The target is a glutathione S-transferase from a Gammaproteobacteria bacterium. Its binding site is built from helices and loops, and mixes nonpolar side chains with positively charged arginines and lysines.

Target sequence: MVSEKITIYGHQASRASRPYWLLREYGLEKGKDFIEVDTGGPVTGYNEVRDSAEFLALNPYRLIPVMTHGEVVLYESQAICQYIAALLGGPLSGQTPAETARINMYGLSSISNFEPNFLPMVFRQGGDEGRARYTANLEPLLSALNSELINRDYLIGESRGRFTVADVMMASVVGQYGRAIKFDFSPWPDVESWVQLTTRRDAFYPPRDMKVKPD

Starting design, a helical minibinder of 92 residues: SEDEDLEFLLYLLAQEFRQSGGSDDDDDDDENRRRIEQTAEQLADYIKDEDDEEVERTLRFLRRELVKHFSPRIARRIFRRVVELIIEDKRR

All structures and changes in binding described here are computed, not measured. Each step makes one or more substitutions in the parent sequence, meaning the best design so far. Residues belong to the binder unless marked as the target's.

Step 1. Is F8N likely to harm binding?

Prediction: Yes, likely very harmful. In helix 1, F8 rests against target Q176, Y177 and A180. With asparagine, the binder cannot be placed reliably, probably because a small polar amide cannot replace the ring's broad nonpolar surface. F8 stays.

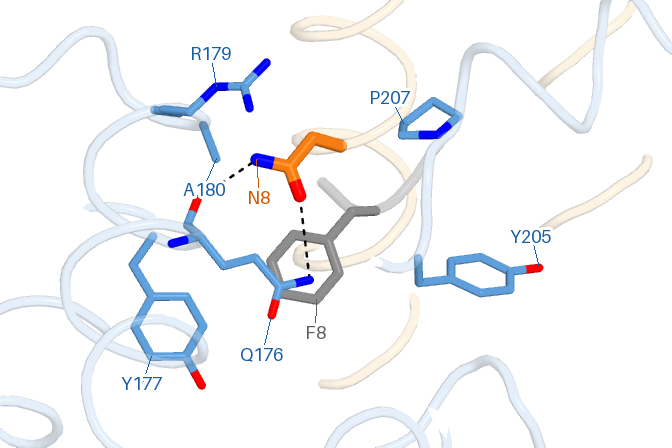
F8N near target Q176, Y177 and A180, with the old side chain gray, the new one orange and target residues blue. Dashes in these pictures mark polar contacts in a single prediction; the text counts only contacts that most of the models share.

Step 2. Might Q15H + E16G make this a weaker binder?

Prediction: Yes, weaker. H15 keeps the glutamine's contact with target P42 and adds target V43, but G16 only grazes target F123, which E16 lies against. Glycine may also destabilize helix 1, though the two effects cannot be separated. Neither substitution is kept.

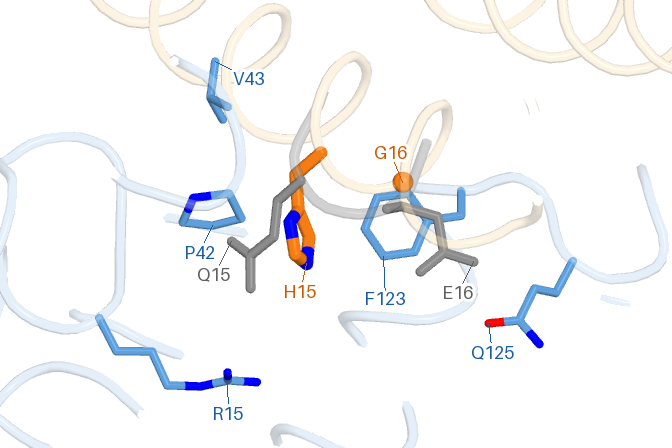
Q15H + E16G with target P42, V43 and F123.

Step 3. Would one expect F8S to bind less well than the parent sequence?

Prediction: Yes, far weaker binding is expected. No dependable bound arrangement emerges. Serine is small and polar, and presumably leaves empty the space the ring fills beside target Q176, Y177 and A180. It is discarded.

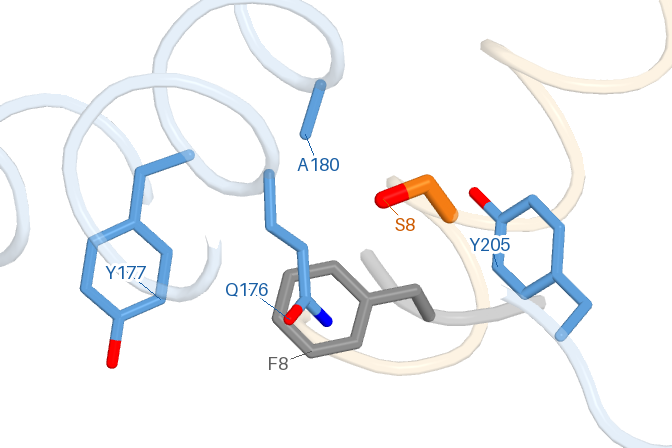
F8S with target Q176, Y177 and A180.

Step 4. Is Q38E + Q42F harmful or helpful to the complex?

Prediction: Very harmful. In helix 2, Q38 brushes target F123 and R124, while Q42 lightly touches target M121, V122, R124 and I181. The variant has no convincing placement. A rigid ring at 42 might crowd the surface, but the new charge at 38 could also matter. Both glutamines stay.

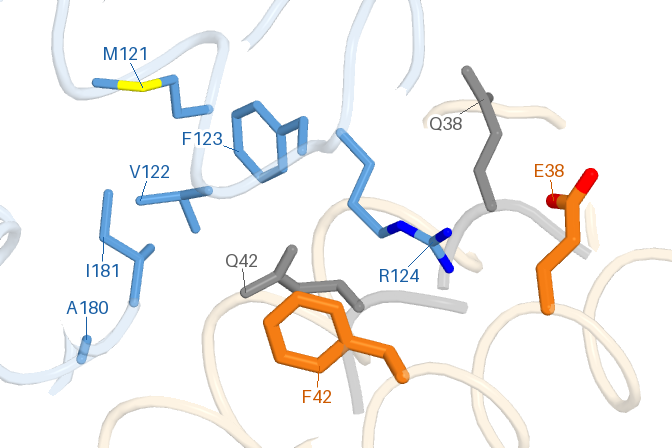
Q38E + Q42F with target M121, V122, F123 and R124.

Step 5. After E50V, does the binder attach better than before?

Prediction: No, much less well. E50 sits in a loop, just within reach of target K182, and with valine the binding position becomes uncertain. Losing a negative charge near lysine may contribute, but so faint a contact does not explain the size of the drop. Valine is rejected.

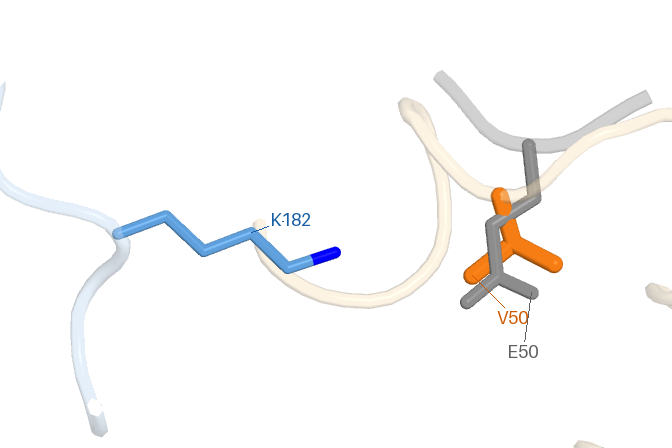
E50V laid onto the earlier design's pose, beside target K182.

Step 6. Would Y11F be a stronger or a weaker candidate?

Prediction: Weaker, it seems. In helix 1, Y11 lies against target A13 and V43, whereas phenylalanine keeps only the alanine contact. The two side chains differ by just a hydroxyl, which may help seat the ring. Y11 stays.

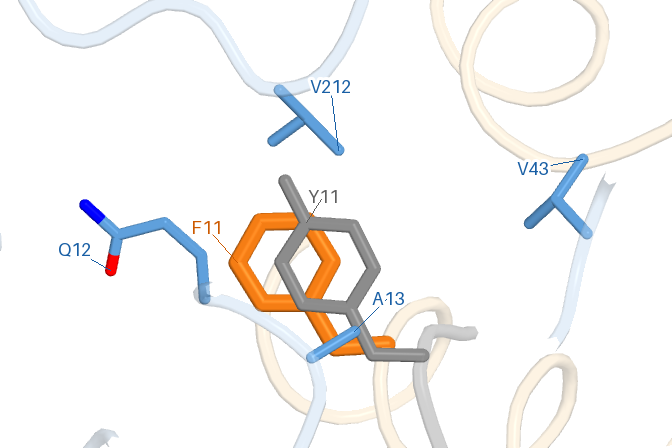
Y11F with target A13 and V43.

Step 7. Is E4D likely to harm binding?

Prediction: No, likely beneficial. Near the start of helix 1, aspartate preserves the contact with target Y205 and adds a salt bridge to target R208. E7 also pairs with that arginine, and Q42 gains hydrogen bonds to the backbone of target M121 and V122. The shorter side chain seems to position the same charge more favorably. E4D enters the parent sequence.

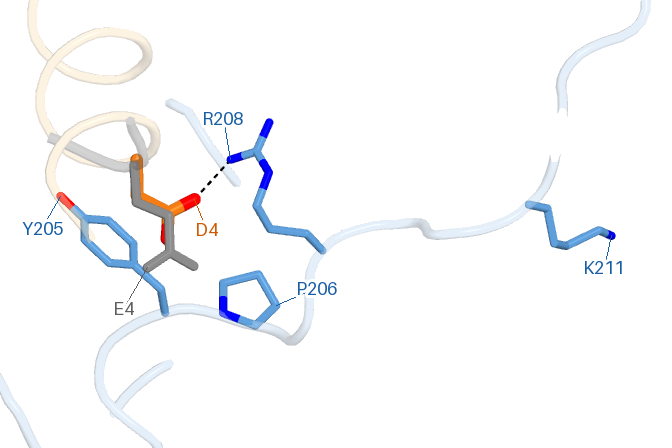
E4D with target Y205, R208 and K211.

Step 8. Might L9N make this a weaker binder?

Prediction: Yes, far weaker. L9 only skims target V122 and A180, yet asparagine leaves no reliable complex. Direct contact explains little here. Leucine favors helices much more than asparagine does, so it may support helix 1 itself. L9 stays.

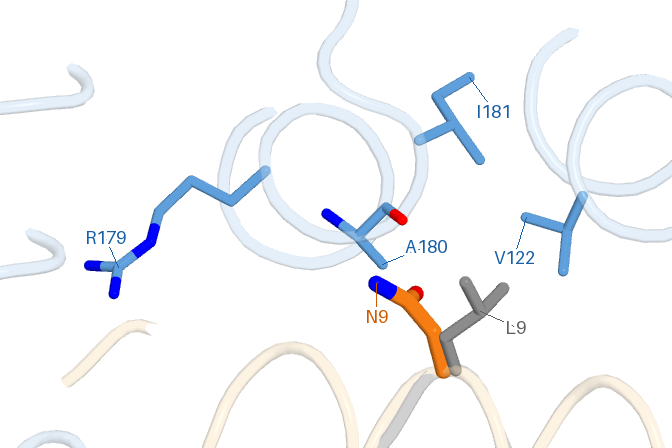
L9N laid onto the earlier design's pose, near target V122 and A180.

Step 9. Would one expect Y46F + E50D to bind less well than the parent sequence?

Prediction: No, better binding is expected. In helix 2, F46 keeps the tyrosine's packing against target A180 and K182, and its backbone hydrogen bond to that lysine. In the loop, E50 by now forms a salt bridge with target K182, which D50 hardly reaches. Elsewhere, Y11 gains contact with target H11, while H69 eases off target V43. These contacts do not clearly explain the gain, and neither substitution can be credited alone. Both are carried forward.

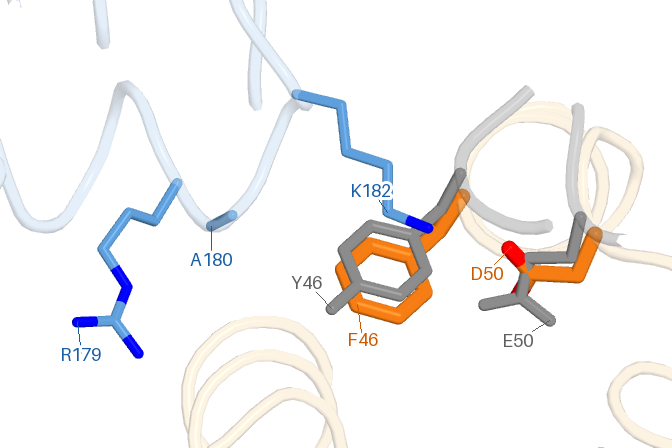
Y46F + E50D with target R179, A180 and K182.

Step 10. Is E2D + H69Y harmful or helpful to the complex?

Prediction: Helpful. In helix 1, D2 retains the glutamate's salt bridge to target K182. In helix 3, Y69 grazes target P42 and V43, where histidine grazes only the valine. D4 and E7 gain salt bridges to target K211, while E7 loses its bridge to target R208 and F46 its backbone hydrogen bond. The rearranged charge pairs may account for the benefit, though either substitution could be responsible. Both join the parent sequence.

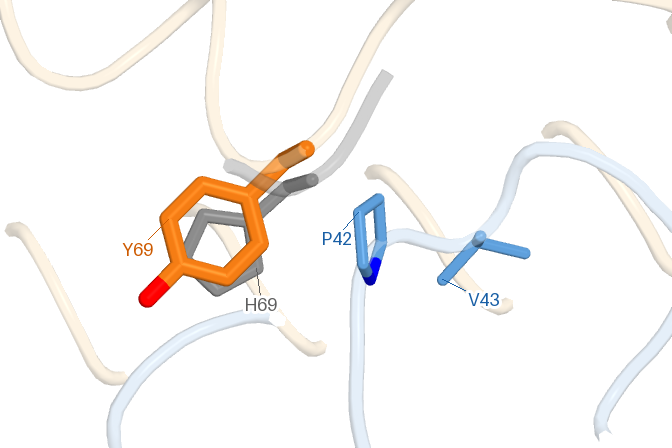
H69Y with target P42 and V43.

Step 11. After Q38M, does the binder attach better than before?

Prediction: No, about as before. Methionine settles against target F123, which glutamine only brushes. Target R208 also gains a salt bridge from E7 and packing from F61. Extra contacts need not improve predicted binding, and Q38 stays.

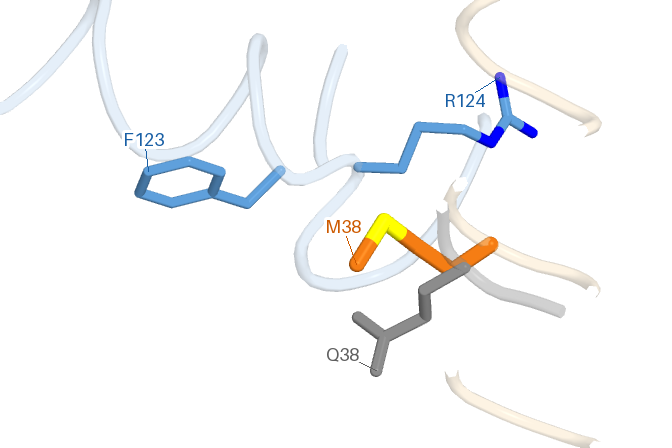
Q38M with target F123 and R124.

Step 12. Would F8L be a stronger or a weaker candidate?

Prediction: Much weaker, it seems. Leucine is hydrophobic, but it too yields no trustworthy placement. The surface formed by target Q176, Y177 and A180 appears to need the size or flatness of an aromatic ring as well. F8 stays.

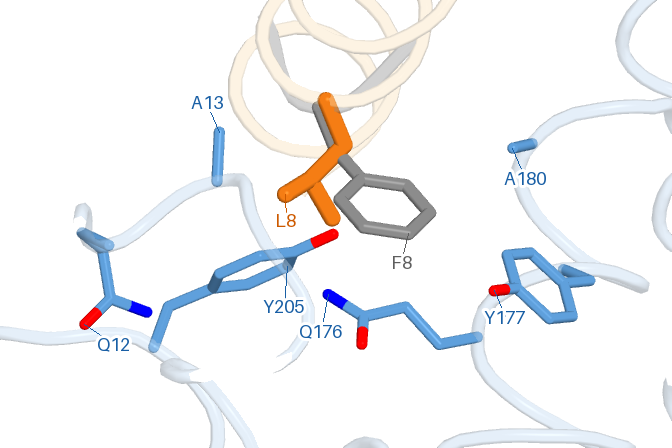
F8L laid onto the earlier design's pose, near target Q176, Y177 and A180.

Step 13. Is D25E + Y69F likely to harm binding?

Prediction: Yes, likely very harmful. Loop position 25 makes no lasting target contact with either acid. F69 trades the tyrosine's light touch for packing against target V43 and V212, while E7 loses its salt bridge to target K211. That loss may contribute, but the contacts do not readily explain so large a drop. Neither substitution is kept.

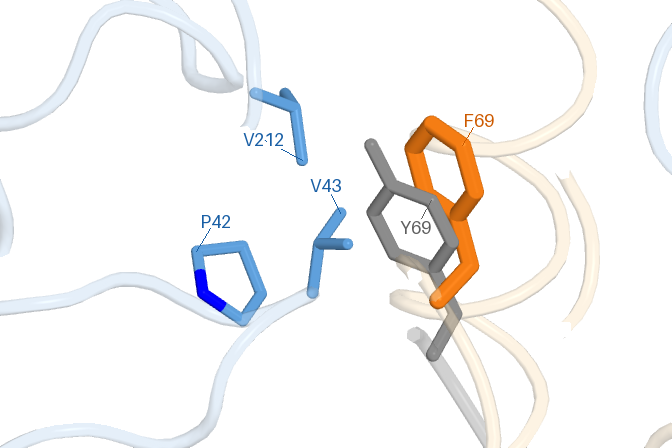
Y69F with target P42, V43 and V212.

Step 14. Might D5L + L12M make this a weaker binder?

Prediction: Yes, weaker. L5 still lies against target R179 but cannot make the aspartate's salt bridge to it, or the hydrogen bond to target Y205. Further along helix 1, M12 meets target F123 in place of target V122 and Y177. Salt bridges from D2 to target K182 and from D4 and E7 to target K211 disappear, although E7 pairs with target R208 and F46 regains its backbone hydrogen bond. Lost charge pairing and shifted packing are both plausible causes. The pair is dropped.

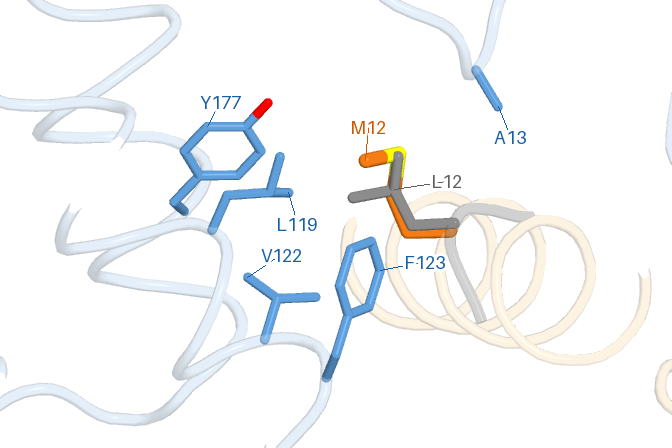
L12M with target V122, F123 and Y177.

Step 15. Would one expect F8V + Q42W to bind less well than the parent sequence?

Prediction: Yes, far weaker binding is expected. The binder finds no well-defined position. Valine removes the ring that meets target Q176, Y177 and A180, which might suffice given the earlier F8 results. Tryptophan could also crowd target M121 and V122, which Q42 lightly touches, but its effect is not isolated. Both are rejected.

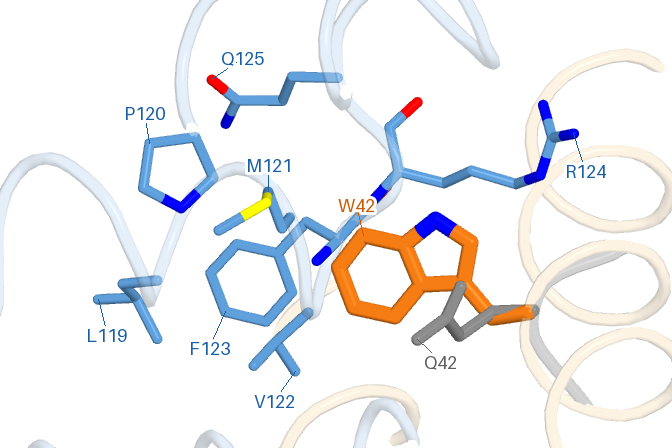
Q42W laid onto the earlier design's pose, near target M121, V122 and R124.

Step 16. Is L9I harmful or helpful to the complex?

Prediction: Very harmful. Isoleucine sits more closely against target A180 than leucine does, and L13 gains contact with target V122. However, D2 loses its salt bridge to target K182, and Y11 its packing against target H11. Like asparagine, isoleucine suits a helix less well than leucine, so both may disturb how helix 1 sits. L9 stays.

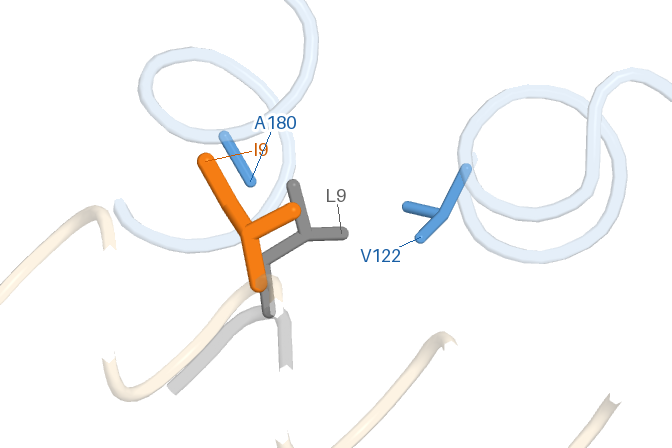
L9I with target V122 and A180.

Step 17. After E41R, does the binder attach better than before?

Prediction: No, about the same. In helix 2, arginine still lies against target R124, but a salt bridge gives way to neighboring positive charges. L13 also loses its packing against target F123. New contacts may compensate: E7 pairs with target R208, Q15 meets target P42, and Y69 settles against target V43. E41 stays, although its salt bridge appears dispensable.

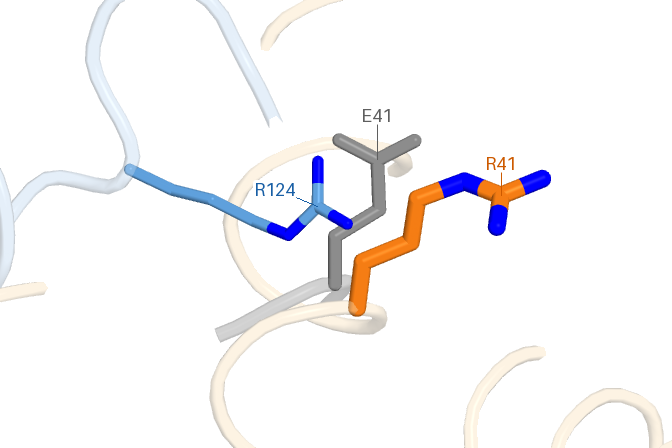
E41R with target R124.

Step 18. Would E16V + F46S be a stronger or a weaker candidate?

Prediction: Much weaker, it seems. V16 maintains the contact with target F123. S46 replaces the ring's packing with backbone-mediated hydrogen bonds to target A180 and K182. E7 gains a salt bridge to target R208, but those from D2 to target K182 and from D4 and E7 to target K211 are lost. Removing the ring is a plausible cause, though valine may share the blame. Neither is kept.

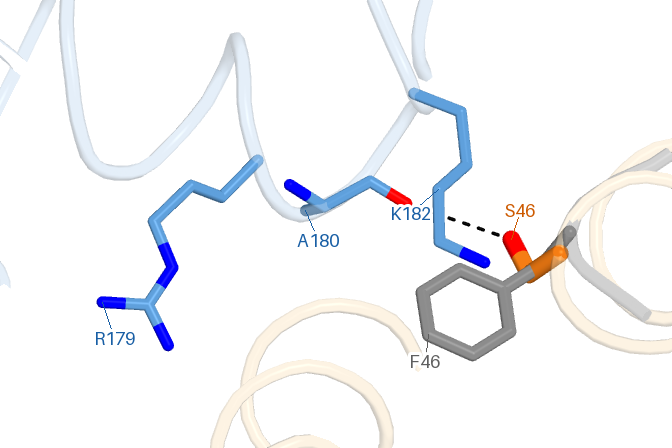
F46S with target R179, A180 and K182.

The best design carries E2D + E4D + Y46F + E50D + H69Y. It is predicted to bind far better than the starting design, and its interface is modelled with confidence.

Final sequence: SDDDDLEFLLYLLAQEFRQSGGSDDDDDDDENRRRIEQTAEQLADFIKDDDDEEVERTLRFLRRELVKYFSPRIARRIFRRVVELIIEDKRR

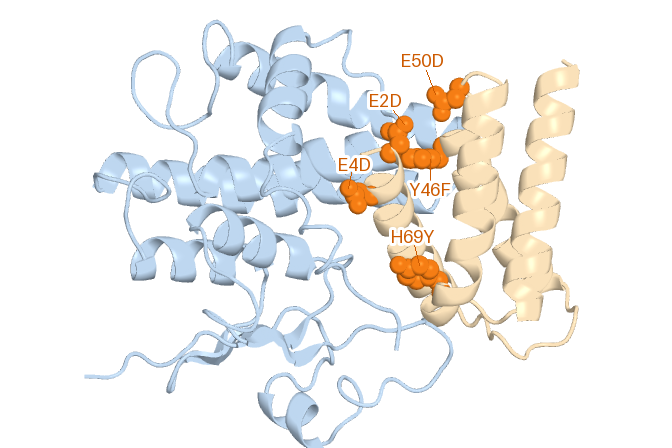
The whole final complex, with the target pale blue, the binder pale orange and side chains that differ from the start as orange spheres.

The predictions favor a binder whose first helix combines nonpolar packing with acidic side chains. Position 8 calls for phenylalanine against target Q176, Y177 and A180, and position 11 for tyrosine against target H11, A13 and S14. Leucine is preferred at 9 despite its slight contact. L12 covers target V122 and Y177, while L13 and E16 meet target F123.

Among the acids, D2 pairs with target K182, D5 with target R179, and D4 and E7 with target K211. Aspartate at 4 is the only gain traced to a single substitution. Helix 2 adds an aromatic ring at 46 against target A180 and K182, and pairs E41 and D45 with target R124, although positions 38 and 41 each tolerate a different chemistry.

The predictions argue against smaller side chains at 8, asparagine or isoleucine at 9, phenylalanine at 11 and valine at 50. Paired substitutions suggest, less firmly, avoiding loss of the acid at 5, glycine at 16, bulky rings at 42, serine at 46 and phenylalanine at 69.